The starting design is a 126-residue nanobody (VHH) modelled against a zinc finger CGNR domain-containing protein from Actinomycetes.

Target sequence: MTTPIEVMPVAELVDLVNRWGTLPSELDGRRPAAGDHPLRALADELHPVFAASDDGTRATLVTGLLKAAGVRPALADRGGALHDSWTVEDPDQSARASAALTLRHHLAEHPGRIGVCADQQCADVYVDASPAGRRRFCCITCQNRSRAAAFRRRKQMG

Starting nanobody: EVQLVESGGGLVQPGGSLRLSCAASGRSISTLVMAWYRQAPGKGRELVAGIVYGIYKDYADSVKGRFTISRDNAKNTLYLQMNSLRPEDTAVYYCAALDFDNFIDDFEDLINADYWGQGTLVTVSS

This is the structural model for those sequences.
Amino acid sequence: MTTPIEVMPVAELVDLVNRWGTLPSELDGRRPAAGDHPLRALADELHPVFAASDDGTRATLVTGLLKAAGVRPALADRGGALHDSWTVEDPDQSARASAALTLRHHLAEHPGRIGVCADQQCADVYVDASPAGRRRFCCITCQNRSRAAAFRRRKQMG
Amino acid sequence: EVQLVESGGGLVQPGGSLRLSCAASGRSISTLVMAWYRQAPGKGRELVAGIVYGIYKDYADSVKGRFTISRDNAKNTLYLQMNSLRPEDTAVYYCAALDFDNFIDDFEDLINADYWGQGTLVTVSS
């Protein structure tokens, strides 16, 4: 028996990683989820994809997740029309498969458009939808904190 | 500010199927944790199925393999496909929604959900 897999909205994937991930939740002072919850395990598998320094490493990591989940390409017949589909045999792998496919689709369409917040007190991930593709922070608060610290360092350089 | 309206209930023979819908308004269901609950006459509400992120789902043991929860973000609608219905599935079915900030570990958290529909009656009888 195979289970069809759907790509999730990338914004929901970001929320999953930031809400459940060990580093994002602990560095931000948010209350972490219970110990070994499946969403924490998934979030911690995904965070390194955002944290990777280049798309080649990201491709390797995403491919590994797809392989680990057992994702297979398929065709679906819906009322006589064939459609591309993706399946897994183990339903417990559906969440991992969906997340990995979401990242695969996003990175193919928007190379380099993900990251981890550059603020030293934050580990949140983000998607860069900005026109110039130069986003480095998860939010304006982190950007302002980082810029203020950099200004102070420049004034102190001898 | 969120309103939930269930539909699709009715009378069905044992072994039959129904699909329940829960139309949401006021907010996108992508910002909510959602579940179906049911209440048989004289009993408390019990969790049937829950969904978060469109991909993380759980079911009561009594319905696992027979019921499927899903959602359609474009239609802002939650669904429950009920197959192989039995007389013990007879109940009023309720849609419930909870803000992500109030979801901790378990869909049982939605017994205290912020938003509830008015319910739709499902009767399974020969």

All structures here are predictions, and every effect on binding is computed from them rather than measured. Residues are numbered sequentially along each chain, not by an antibody scheme.

The nanobody sits on a largely helical patch. In CDR2, Tyr53 lies against the target's Glu12, Asp15, Leu16 and Leu39 and hydrogen-bonds to Asp15. Nearby, Ile55 meets target Met8, Ala95 and Ser98, while Tyr56 covers target His37, Pro38 and Leu39. From the framework, Arg71 forms a salt bridge and Asn73 a hydrogen bond with the target's Glu12. In CDR3, Phe100 and Asp101 engage target Arg19, Phe103 rests on target Trp20, and Asp105 touches target His37.

Each mutant is made from, and compared with, the parent sequence, meaning the best design up to that point.

## Ile55 to Leu

Replacing Ile55 with Leu in CDR2 is predicted to weaken binding. Isoleucine fits against the target's Met8, Ala95 and Ser98, whereas the mutant cannot be placed reliably on the target. The two side chains are equal in size and similarly hydrophobic, so the position of the branch may be what matters.

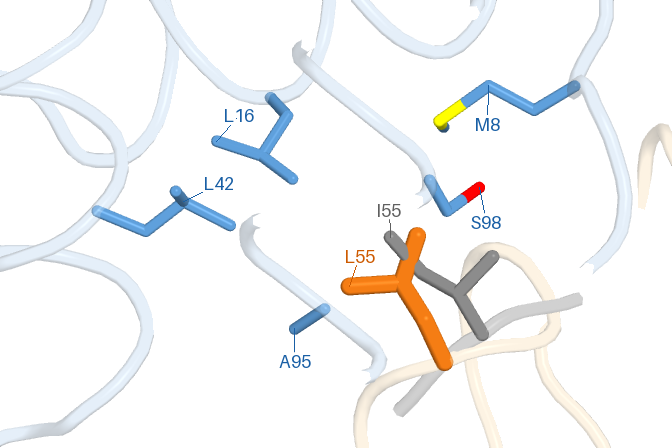
Ile55 to Leu beside target Met8, Ala95 and Ser98, with the old side chain in gray, the new one in orange and target residues in blue. Throughout, dashed lines are the polar contacts of just the one model drawn; the text counts only contacts that most of the models share.

## Tyr53 to Asn

The Tyr53 to Asn mutant ranks worse than the parent sequence. Tyrosine spans target Glu12, Asp15, Leu16 and Leu39, offering both a broad ring and a hydrogen bond. Asparagine can also form hydrogen bonds but is probably too short to cover this surface, although the model is too uncertain to show its contacts.

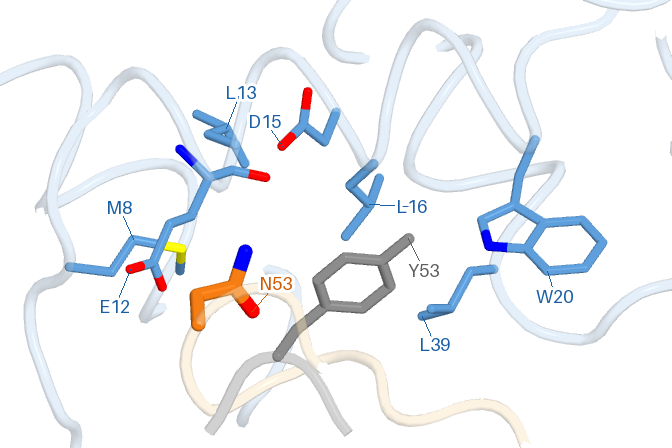
Tyr53 to Asn among target Glu12, Asp15, Leu16 and Leu39.

## Ser30 to Arg

In CDR1, Ser30 to Arg is predicted to be harmful. Serine only grazes the target's Glu12. Arginine might seem a natural partner for that carboxylate, yet no dependable binding mode emerges. One possibility is that a long side chain crowds a glutamate already engaged by the nanobody's Arg71 and Asn73.

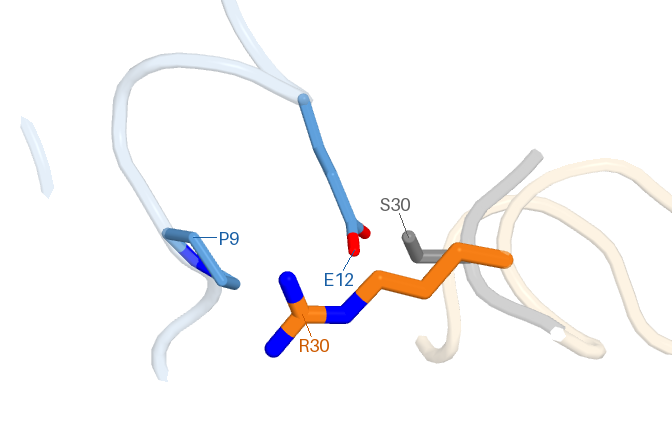
Ser30 to Arg near target Pro9 and Glu12.

## Tyr53 to Phe

Changing Tyr53 to Phe is predicted to impair binding. Phenylalanine keeps the ring but lacks the hydroxyl, so its side chain cannot hydrogen-bond to target Asp15. The mutant's placement is uncertain, but the result suggests that aromatic packing alone is not enough here.

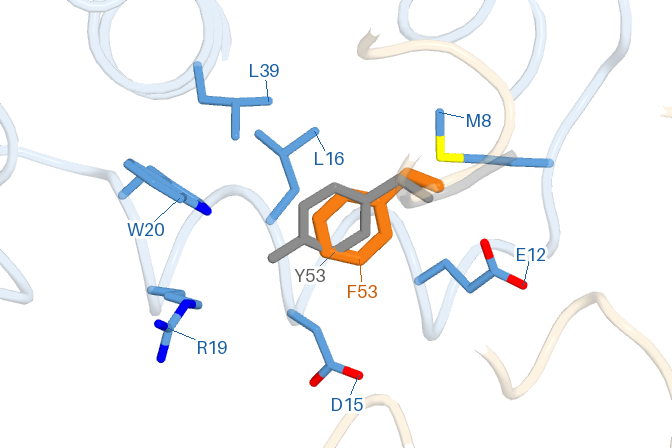
Tyr53 to Phe with target Glu12, Asp15, Leu16 and Trp20.

## Tyr56 to Thr

With Tyr56 changed to Thr, the modelled interface deteriorates. The tyrosine lies across target His37, Pro38 and Leu39, and without it the complex has no well-defined arrangement. Threonine retains a hydroxyl but presumably lacks the reach and flat face that suit this stretch.

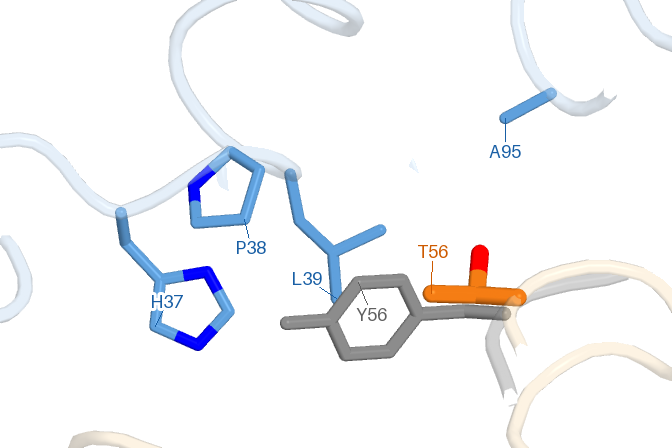
Tyr56 to Thr beside target His37, Pro38 and Leu39.

## Tyr53 to Arg

Tyr53 to Arg ranks worse. In principle arginine could pair with the target's Glu12 or Asp15, both neighbors of the tyrosine, but the prediction gives no trustworthy geometry. The site also includes target Leu16 and Leu39, which probably suit a ring better than a flexible, charged chain.

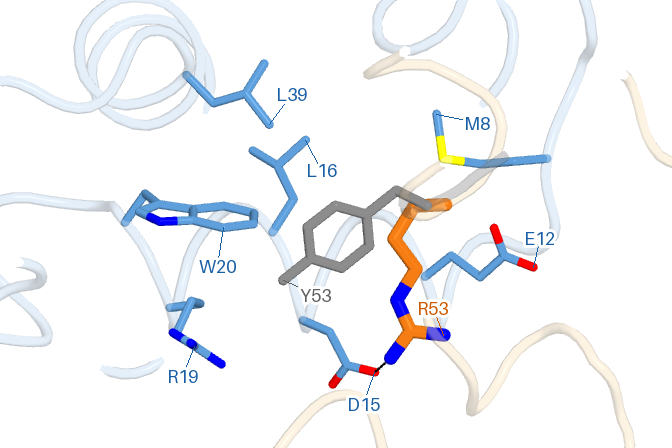
Tyr53 to Arg among target Glu12, Asp15, Leu16 and Leu39.

## Asp105 to Gly

Replacing Asp105 with Gly in CDR3 is predicted to strengthen binding greatly. Aspartate leans against target His37 and makes a backbone hydrogen bond to it. Glycine gives up the packing and keeps the bond. The contacts alone do not explain so large a gain; glycine may let the loop adopt an easier conformation, or remove a poorly placed negative charge. Gly105 is carried forward in the parent sequence.

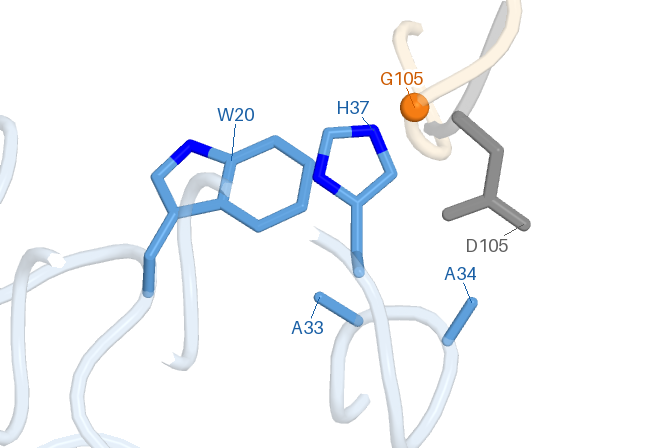
Asp105 to Gly near target Trp20, Ala33, Ala34 and His37.

## Ile55 to Val

The modelled interface improves when Ile55 is changed to Val. Valine keeps target Ala95 and Ser98 as neighbors and exchanges Met8 for Glu6 and Ser94. Elsewhere, the nanobody's Tyr53 loses a contact it had with Met8 in the parent sequence, and Arg71 gains packing and a salt bridge with target Glu6.

Valine and isoleucine both branch at the beta carbon, unlike leucine, so this site may prefer that shape in its more compact form. Val55 joins Gly105 in the parent sequence.

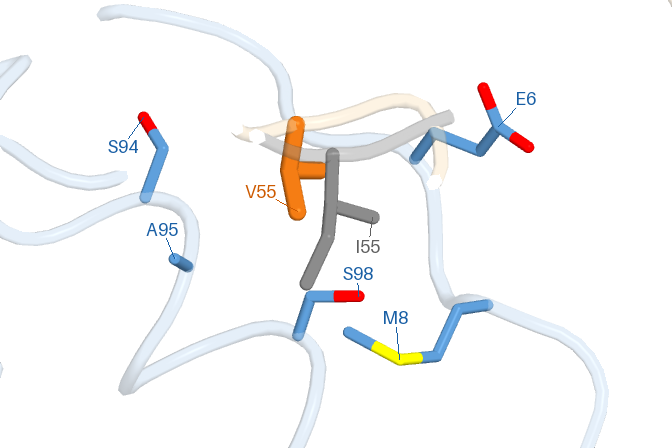
Ile55 to Val with target Glu6, Met8, Ser94, Ala95 and Ser98.

## Gly54 to Ser

Gly54 to Ser, in CDR2, is predicted to weaken binding sharply. Glycine makes only glancing contact with target Glu6, whereas serine hydrogen-bonds to target Glu12 through both backbone and side chain. The nanobody's Val55 also gains contact with Met8, but Ser30 no longer rests on Glu12, and Arg71 loses its packing and salt bridge with Glu6. The new bonds apparently fail to repay the disturbance caused by adding a side chain here.

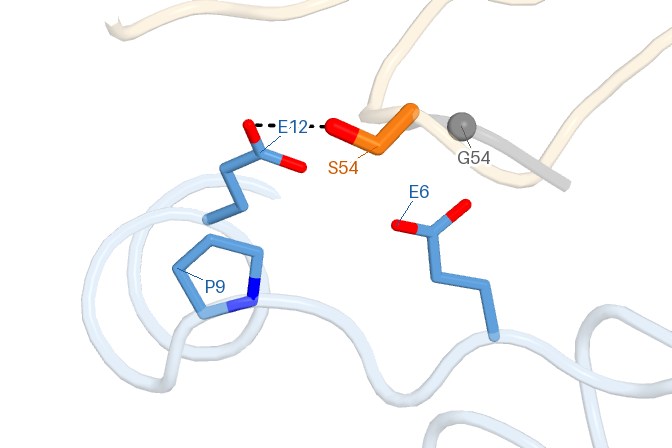
Gly54 to Ser near target Glu6, Pro9 and Glu12.

## Ile104 to Gly

In CDR3, Ile104 to Gly is predicted to be harmless, ranking about level with the parent sequence. Either residue merely brushes target Trp20, so the isoleucine side chain probably adds little to the interface. The replacement is not carried forward.

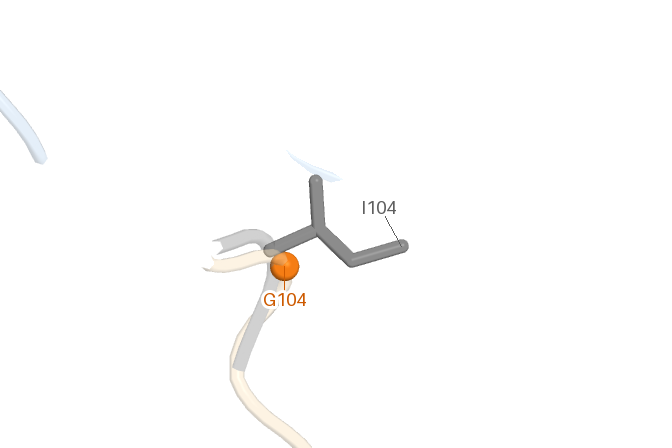
Ile104 to Gly, with no target residue close enough to be drawn.

## Tyr56 to Lys

The Tyr56 to Lys mutant ranks far worse. Where tyrosine covers target His37, Pro38 and Leu39, lysine reaches only Leu39. The nanobody's Tyr53 also loses its packing against target Trp20, and Asn73 its hydrogen bond to Glu12. Taken with the threonine result, this suggests that the position needs a broad ring, for which neither length nor a hydroxyl substitutes.

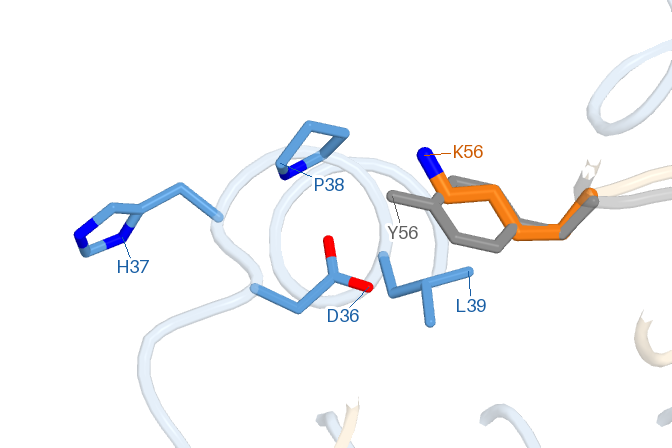
Tyr56 to Lys beside target Asp36, His37, Pro38 and Leu39.

## Asp101 to Gly

Changing Asp101 to Gly leaves predicted binding essentially unchanged. The salt bridge to target Arg19 disappears, and glycine scarcely reaches that residue. Salt bridges often yield little net benefit because both charges must shed water to pair, which may be the case here. The parent sequence keeps Asp101.

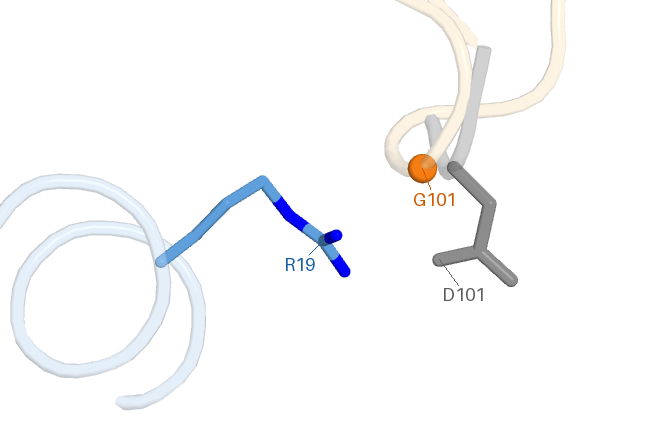
Asp101 to Gly next to target Arg19.

## Ser30 to Tyr

Ser30 to Tyr is predicted to impair binding severely. Serine rests against target Glu12, and tyrosine extends that contact to Pro9. The nanobody's Tyr53 gains contact with Met8, and Phe100 with Glu12. However, Tyr53 parts from target Trp20, Tyr56 parts from Pro38, and Asn73 loses its hydrogen bond to Glu12. The bulky ring seems to shift the nanobody, trading well-fitted contacts for poorer ones.

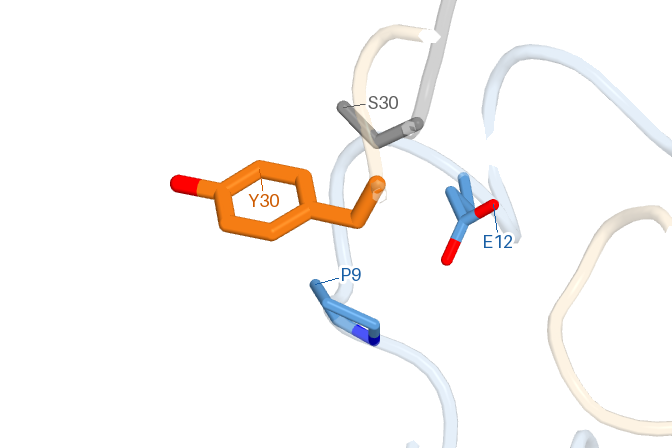
Ser30 to Tyr near target Pro9 and Glu12.

## Ser30 to His

The modelled interface deteriorates on changing Ser30 to His. Histidine touches target Glu12 as serine does, and the nanobody's Phe100 gains a backbone hydrogen bond to target Arg19. As with tyrosine at this position, though, Tyr53 loses its packing against Trp20 and Asn73 its bond to Glu12. Arginine, tyrosine and histidine all rank below serine, which points to limited room.

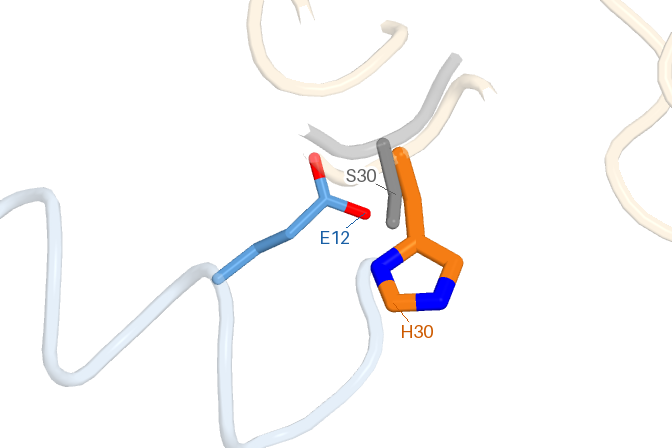
Ser30 to His next to target Glu12.

## Phe100 to Leu

Replacing Phe100 with Leu in CDR3 is predicted to be helpful. Phenylalanine contacts target Asp15 and Arg19, while leucine contacts only Arg19, and the nanobody's Arg71 gives up its packing and salt bridge with Glu6. These losses do not account for the improvement, though a smaller aliphatic group may settle more easily along the arginine. Leu100 enters the parent sequence alongside Val55 and Gly105.

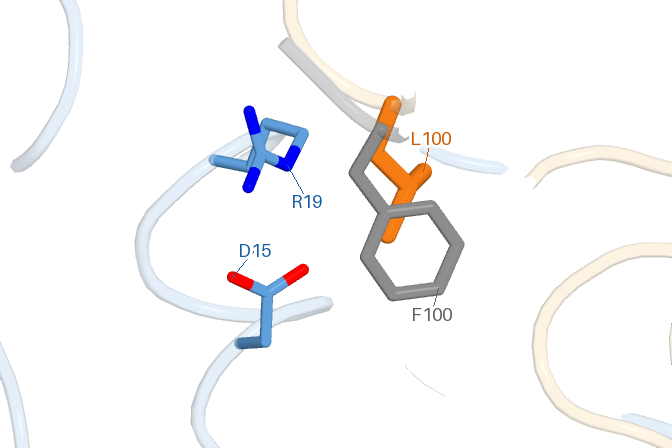
Phe100 to Leu beside target Asp15 and Arg19.

## Tyr53 to Ile

Tyr53 to Ile ranks far worse. In the current parent sequence, tyrosine nestles among target Glu12, Asp15, Leu16, Trp20 and Leu39 and hydrogen-bonds to Asp15 and Trp20. The mutant yields no reliable complex. Isoleucine offers hydrophobic surface but no polar group, and the site appears to require both.

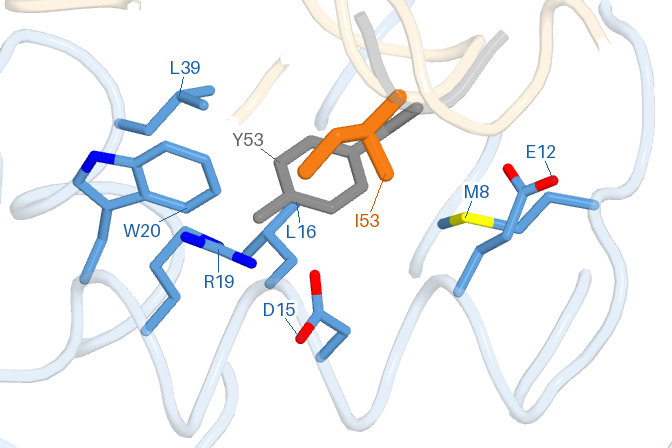
Tyr53 to Ile among target Asp15, Leu16, Trp20 and Leu39.

## Tyr53 to Thr

Changing Tyr53 to Thr is predicted to be very harmful. The model no longer places the nanobody with any certainty. Threonine has a hydroxyl, but holds it close to the backbone, probably too far from target Asp15 and Trp20 to reproduce the tyrosine's hydrogen bonds.

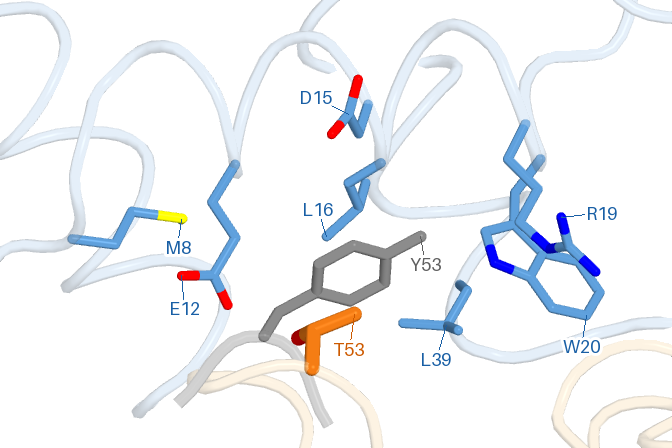
Tyr53 to Thr with target Glu12, Asp15, Leu16 and Trp20.

## Tyr53 to Asn in the current parent sequence

Tyr53 to Asn, now made in the presence of Val55, Leu100 and Gly105, is predicted to weaken binding greatly. As in the starting design, the mutant has no convincing bound arrangement. The gains elsewhere apparently cannot make up for the tyrosine's packing and its bonds to target Asp15 and Trp20.

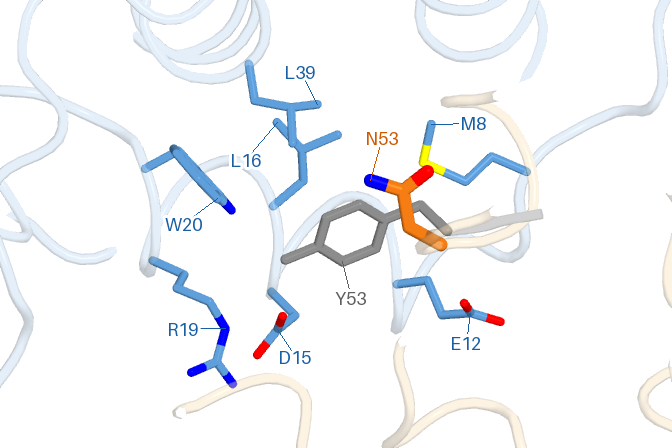
Tyr53 to Asn, laid onto the pose of the parent sequence, with target Glu12, Asp15, Leu16, Trp20 and Leu39.

## What the predictions favor

The best design of the series carries Ile55 to Val, Phe100 to Leu and Asp105 to Gly. It ranks far better than the starting design, and its interface is predicted with confidence.

Final nanobody: EVQLVESGGGLVQPGGSLRLSCAASGRSISTLVMAWYRQAPGKGRELVAGIVYGVYKDYADSVKGRFTISRDNAKNTLYLQMNSLRPEDTAVYYCAALDLDNFIGDFEDLINADYWGQGTLVTVSS

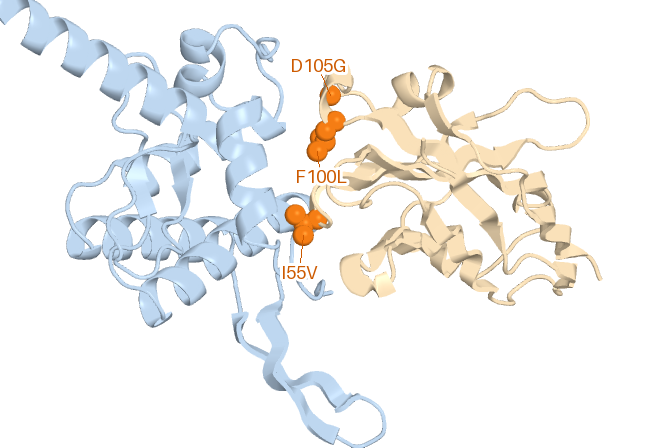
The whole final complex, with the target in pale blue, the nanobody in pale orange and the side chains that differ from the start as orange spheres.

The predictions favor an interface built around the CDR2 tyrosines. Tyr53 combines a ring that lies against target Glu12, Leu16 and Leu39 with hydrogen bonds to Asp15 and Trp20, and every alternative tried ranks lower, even phenylalanine. Tyr56 supplies a broad face for target His37, Pro38 and Leu39 that neither threonine nor lysine matches.

Around these rings, compact residues are preferred: serine at 30, glycine at 54, beta-branched valine at 55 against target Ala95 and Ser98, leucine at 100 against target Arg19, and glycine at 105, where the backbone bonds to target His37. The nanobody's Arg71 and Asn73 still hold target Glu12, and Phe103 still rests on Trp20, although no mutant tests these positions. The side chains of Asp101 and Ile104 each appear dispensable.

The models argue against replacing either tyrosine, adding bulk at 30 or 54 near the target's Glu12, or placing leucine at 55. Even a replacement that adds a contact or offers a complementary charge can lower predicted binding, so each is best judged by its effect on the whole interface.